Mutating a nanobody against a Bacteroidota GHKL domain-containing protein

Target, a GHKL domain-containing protein: MSLSDLLRYQLYDSARPEVLLTSDIHFLNDCLNLEKIRRDHFDFTISKEGQISGIQVPPFLFITFVENAIKHSLDPDHISYVQVYFHIIGSILIFTCINSKPVKEMRADNPGGLGLINVKRRLELLFGTKHELLINETEDLYTVKLTIKL

Starting nanobody: QVQLQESGGGLVQAGGSLRLSCAASGQTDSIIFMGWFRQAPGKEREFVALINWRYGSTYYADSVQGRFTISRDNAETTVYLQMNSLKPEDTAVYYCAAWAQVGTVPGGLKDYWGQGTQVTVSS

Predicted complex (target, then binder):
Amino acid sequence: MSLSDLLRYQLYDSARPEVLLTSDIHFLNDCLNLEKIRRDHFDFTISKEGQISGIQVPPFLFITFVENAIKHSLDPDHISYVQVYFHIIGSILIFTCINSKPVKEMRADNPGGLGLINVKRRLELLFGTKHELLINETEDLYTVKLTIKL
Amino acid sequence: QVQLQESGGGLVQAGGSLRLSCAASGQTDSIIFMGWFRQAPGKEREFVALINWRYGSTYYADSVQGRFTISRDNAETTVYLQMNSLKPEDTAVYYCAAWAQVGTVPGGLKDYWGQGTQVTVSS
């Protein structure tokens, strides 16, 4: 179901259209709600600060990070969560995506493999030096922070 | 929980330079970003510059790119704005701002603002 929605979204990208950030956030919320329904021990939040309305972004910019967060938060024995933050500071957009890590997993599948490489390449093409992607991982948490000058 | 004090404003001739300082006090260990905004009379407050406190990455409004430089002093939790090649349109009240982590949540940020310092650029 969500894959077919992604394909439909990409078919409209022939002229590199932008979408409202609020529409992308609504899409992310739908994806996370679906996951919450499918899993017994999963919760999420999406928080927004600053002047969000009217901002346009390239489509599918954030979904890869959220999908990675969902995938790597899976823990059948303990509560798991994903937390998403959007902050607008002047012309700067700060996206933060945090996921809990499973208690027993010492090493996940390569979460930054082809998907992360593709996202990094797309960010460079779209924003060049006007972006910064930082990834921090501890035993308990995986955190992505993406800063973009709009 | 964070208090910000600007200093260094004043009157300067067009083409001149000025350096603003902003000292942070209180619970400064939680600061993630610091930066500068400005507000001219009759205009909305606008972004000037931002620095990521931990990593040092800097961001500038297009109108000041190449003329202004934001920098930091880690030991004193102080941010600076070096303003070169000043123009009359840079005349404004300059506000220091900080965004600090709330509790243990890495993505939750709260903003704090200083009282502002006047910069006047005469032609």

The site lies mostly on the target's strands, where hydrophobic I89, I92, I94, I98 and L134 sit among Y85, H87, T147 and the charged E132 and K149. All three nanobody CDRs and several framework residues touch it. Numbering is sequential along each chain, and residues belong to the binder unless identified as the target's.

Nothing here is measured: structures and effects on binding are all computed predictions. Each candidate is made from, and compared with, the best design so far.

1. Problem: P106 in CDR3 rests against target I98. In which direction, if any, does P106H move predicted binding? Solution: Sharply downward, so proline stays. The variant has no reliable modelled pose, perhaps because histidine supplies neither proline's loop constraint nor its compact nonpolar surface.

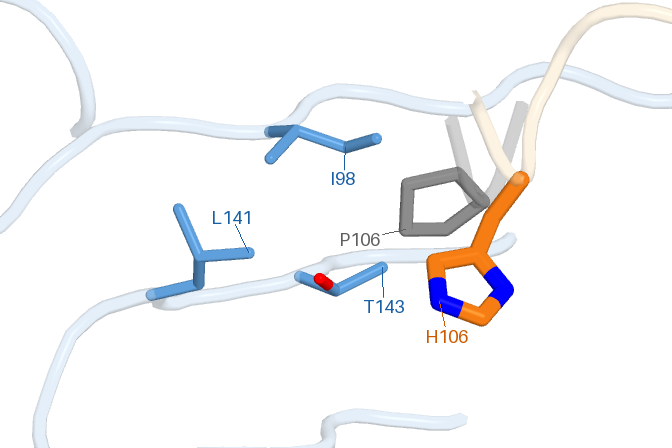
P106H beside target I98, L141 and T143, with the old side chain gray, the new one orange and target residues blue. Each close-up shows one of several predicted models, with close polar atoms joined by dashes; the text goes by what most predictions agree on, which may be fewer bonds.

2. Problem: G108 in CDR3 only grazes target Y85. Would G108R help or hurt the interaction? Solution: It is predicted to help, and is carried forward. R108 lies against target Y85, where its long side chain probably covers aromatic surface that glycine cannot reach.

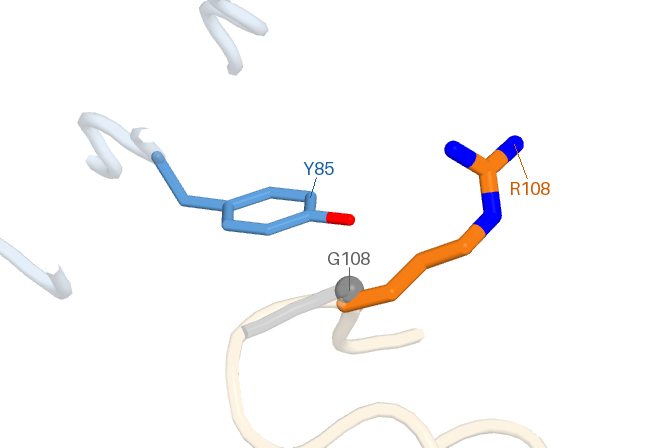
G108R beside target Y85.

3. Problem: L50 in CDR2 nestles against target I89 and I92. Is binding increased, decreased or unchanged by L50W? Solution: Greatly decreased, by prediction, so leucine stays. No convincing complex emerges. Although tryptophan is hydrophobic, it may be too bulky for this space.

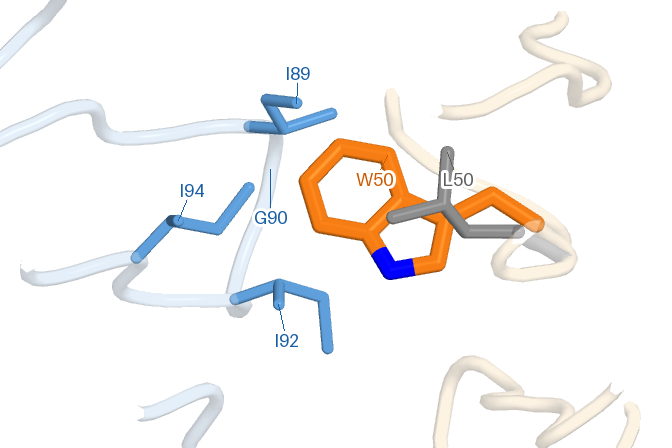
L50W laid onto the earlier design's pose, with target I89, G90, I92 and I94.

4. Problem: Y59 in CDR2 contacts target I92 and T147, while G107 in CDR3 brushes target Y85, T96 and I98. Is Y59F+G107R a weaker or stronger partner? Solution: Much weaker, the prediction suggests, and it is dropped. Its placement is uncertain. Losing the tyrosine hydroxyl or crowding the glycine's position could be responsible.

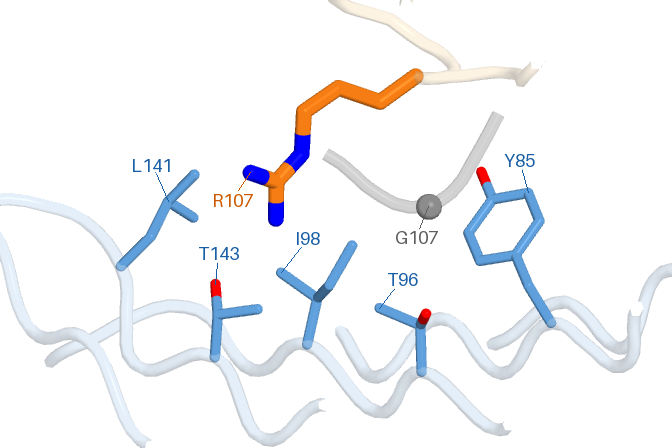
G107R laid onto the earlier design's pose, near target Y85, T96 and I98.

5. Problem: In CDR2, L50 meets target I89 and I92, N52 skims target E132 and L134, and Y55 leans on target L134. Does L50M+N52G+Y55L hurt binding? Solution: Yes, predicted binding suffers badly, and none is kept. The model finds no dependable pose. The loop may lose its shape, but no single mutation can be blamed.

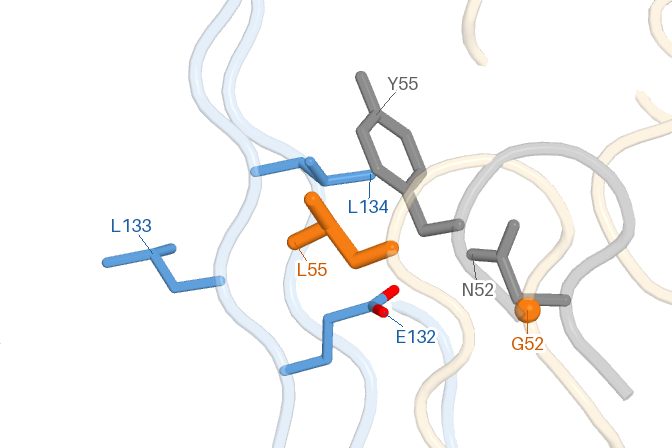
Y55L and N52G beside target E132, L133 and L134.

6. Problem: The Y55 ring sits against target L134. How does Y55G affect affinity? Solution: There is no discernible predicted effect, and the best design so far stands. G55 makes only glancing contact with target E132. The ring's packing apparently contributes little on balance.

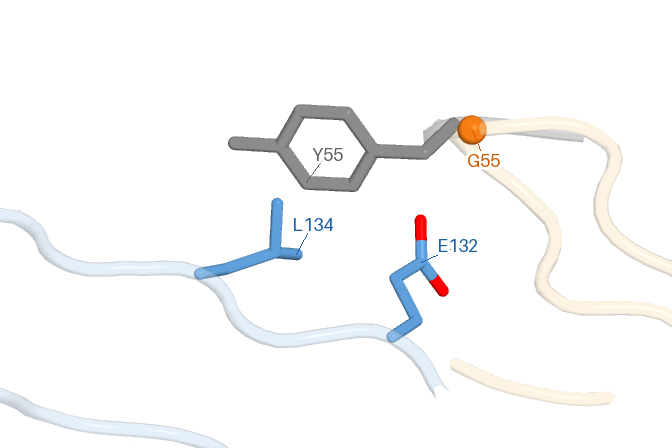
Y55G beside target E132 and L134.

7. Problem: F33 in CDR1 touches target I94, and V105 in CDR3 touches target Y85. Which way does F33Y+V105E move binding? Solution: Upward: predicted binding improves, and both mutations are kept. Y33 retains the contact with target I94 and adds a hydrogen bond to target T147, while E105 hydrogen-bonds to target Y85. Pairing with these polar side chains plausibly helps, though the two contributions cannot be separated.

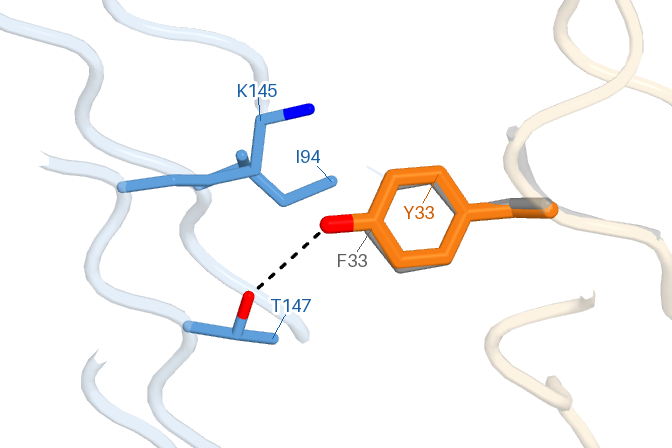
F33Y beside target I94, K145 and T147.

8. Problem: Y59 lies over target I92 and T147, and L109 in CDR3 meets target H87. Would Y59D+L109F help or hurt? Solution: It is predicted to hurt severely, and is discarded. No trustworthy pose remains. Aspartate probably suits this spot poorly, replacing a broad ring with a negative charge near target E132, but the larger F109 may also interfere.

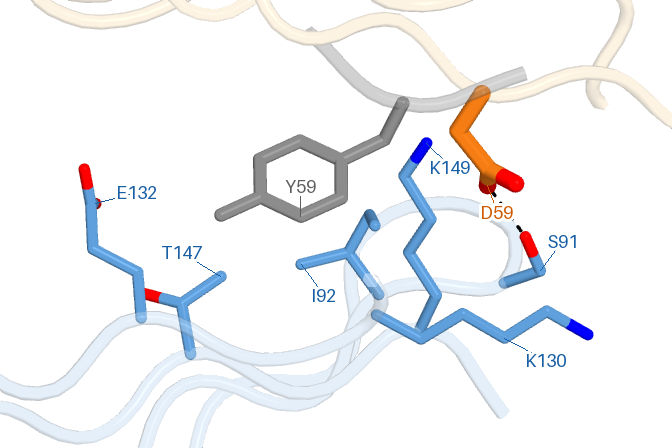
Y59D near target I92, E132, T147 and K149.

9. Problem: W99 in CDR3 presses on target I89. Does W99L leave binding increased, decreased or unchanged? Solution: Markedly decreased in the model, so this candidate is set aside. L99 still touches target I89, framework W113 joins it there, and D111 gains a hydrogen bond to target H87. Meanwhile F37 and F47 lose target G90, and L50 loses target I89. This suggests a shift in seating, but the mixed changes do not clearly explain the drop.

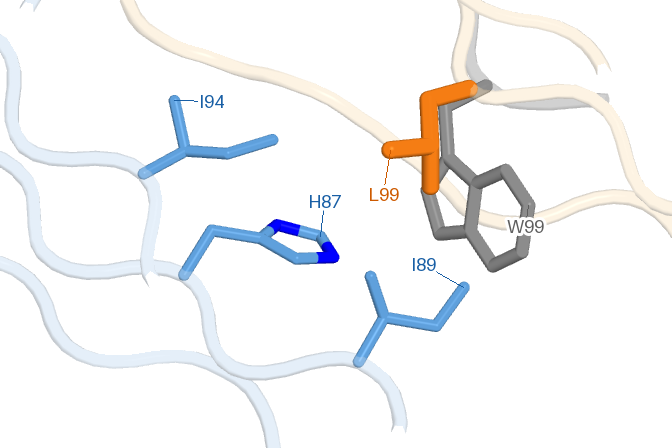
W99L beside target H87, I89 and I94.

10. Problem: I32 in CDR1 scarcely reaches target K145. Is the I32E variant a weaker or stronger partner? Solution: Stronger, it is predicted, and it becomes the best design so far. E32 forms a salt bridge with target K145, likely turning a marginal contact into a useful charge pair.

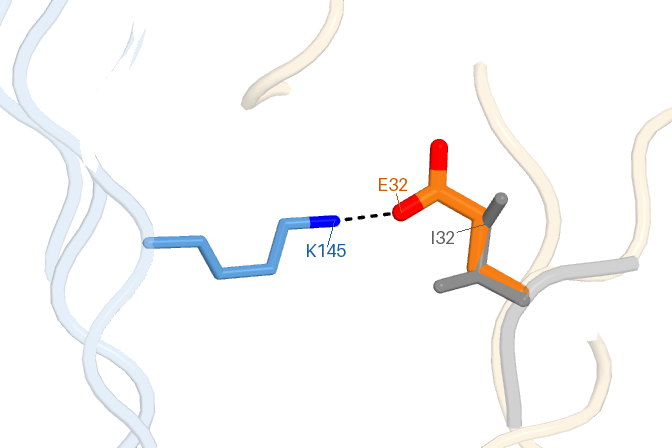
I32E beside target K145.

11. Problem: N52 now hydrogen-bonds to target E132, and Y59 rests on target I92 and T147. Before N52E+Y59L goes on an order sheet, does it hurt binding? Solution: Yes, computed binding suffers greatly, and both are left out. The binder cannot be placed reliably. E52 may repel target E132, and leucine may not replace the tyrosine's packing.

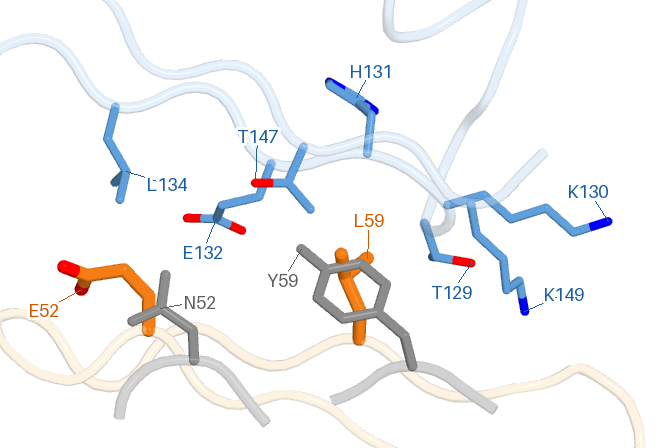
Y59L and N52E near target K130, E132, L134 and T147.

12. Problem: Y55 contacts target L134, and W99 contacts target I89. What does Y55F+W99E do to affinity? Solution: Predicted affinity falls steeply, and neither is kept. The bound arrangement is unresolved. A charge against hydrophobic target I89 seems a likelier cause than the lost hydroxyl, since even glycine is tolerated at 55.

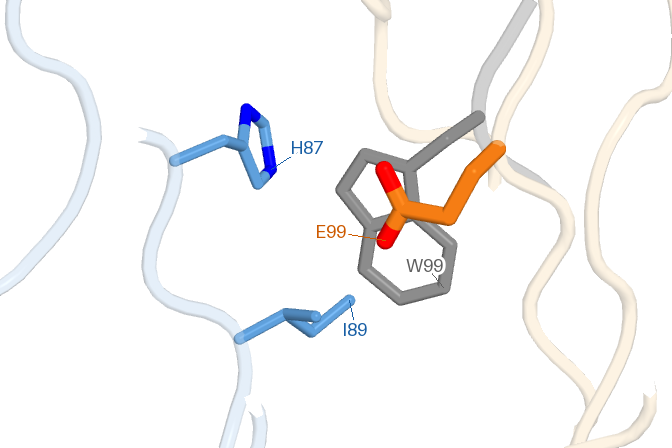
W99E beside target H87 and I89.

13. Problem: S57 in CDR2 hydrogen-bonds to target E132. In which direction does S57H move binding? Solution: Predicted binding hardly moves, so the best design so far stands. H57 lies against target E132, and that packing may roughly offset the lost hydrogen bond. P106 also picks up a contact with target T143.

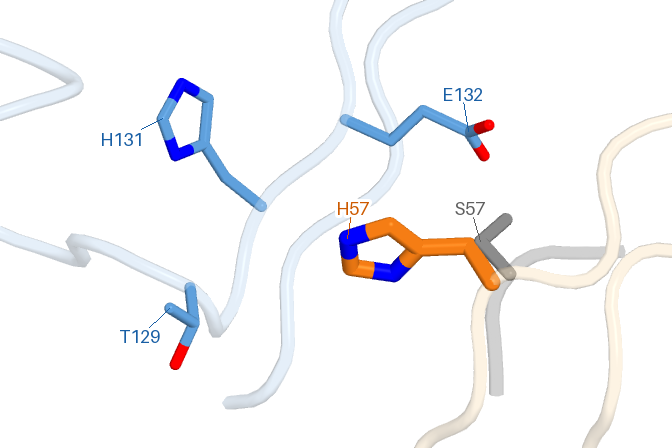
S57H beside target T129, H131 and E132.

14. Problem: W99 sits on target I89, and L109 on target H87. Would W99Y+L109E help or hurt? Solution: It is expected to hurt greatly, and is dropped. The model settles on no credible pose. Making both residues more polar may undermine CDR3's hydrophobic packing.

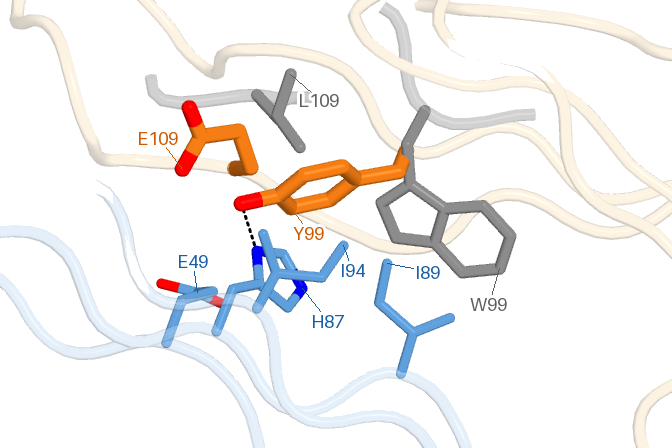
W99Y+L109E beside target E49, H87, I89 and I94.

15. Problem: Y55 touches target L134, S57 hydrogen-bonds to target E132, and W99 meets target I89. Is binding increased, decreased or unchanged by Y55R+S57H+W99L? Solution: Increased, by prediction, and all three are kept. R55 forms a salt bridge with target E132 while still lying against target L134. H57 contacts target E132 and hydrogen-bonds to the backbone of target T129. Y33, F47 and Y59 gain packing against target T147, K149 and K130, respectively. L99 touches target I89, and the contacts lost in candidate 9 are lost again. Because W99L alone fares so poorly, the new CDR2 interactions probably compensate for it or favor the altered seating.

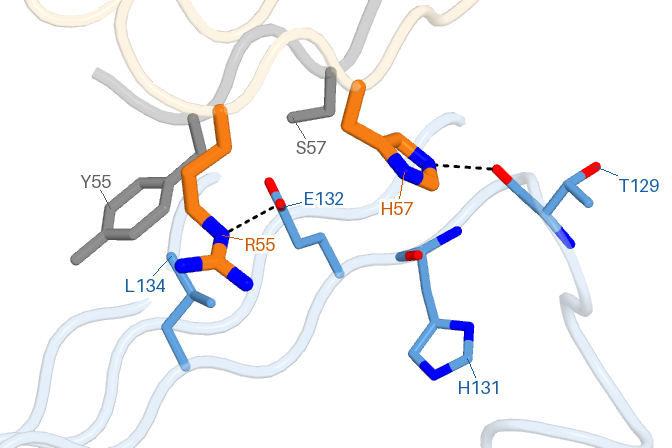
S57H and Y55R beside target T129, H131, E132 and L134.

The best design overall is candidate 15, carrying I32E+F33Y+Y55R+S57H+W99L+V105E+G108R. It is predicted to bind far better than the starting nanobody, and its interface is modelled with confidence.

Final sequence: QVQLQESGGGLVQAGGSLRLSCAASGQTDSIEYMGWFRQAPGKEREFVALINWRRGHTYYADSVQGRFTISRDNAETTVYLQMNSLKPEDTAVYYCAALAQVGTEPGRLKDYWGQGTQVTVSS

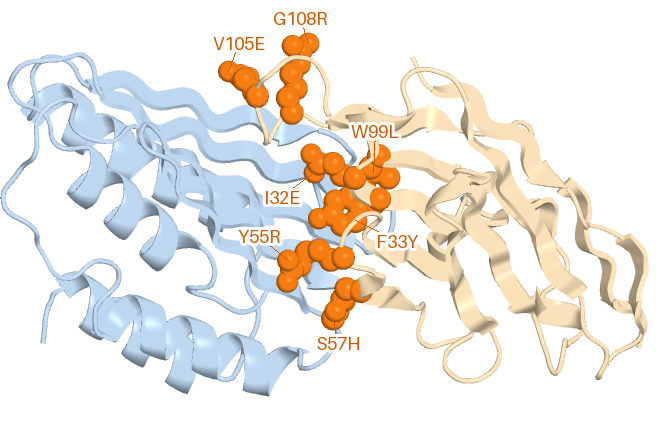
The final complex, with the target pale blue, the binder pale orange and side chains that differ from the start as orange spheres.

The predictions favor a hydrophobic center surrounded by matched polar groups. F37, L99 and W113 cover target I89; F47, L50 and Y59 cover target I92; Y33 and L109 meet target I94; and P106 meets target I98. Around them, acidic side chains at 32 and 62 pair with target lysines, while N52, R55 and Y59 engage target E132. Hydrogen-bonding groups at 33, 57, 105 and 111 suit target T147, T129, Y85 and H87, respectively. Arginine is favored over glycine at 108, although it is not among the final design's main contacts.

The predictions disfavor tryptophan at 50, histidine at 106, and leucine at 99 without the accompanying CDR2 mutations. Replacing N52, Y59, G107 or L109, or making position 99 more polar, also looks risky, though that evidence comes only from combined mutations.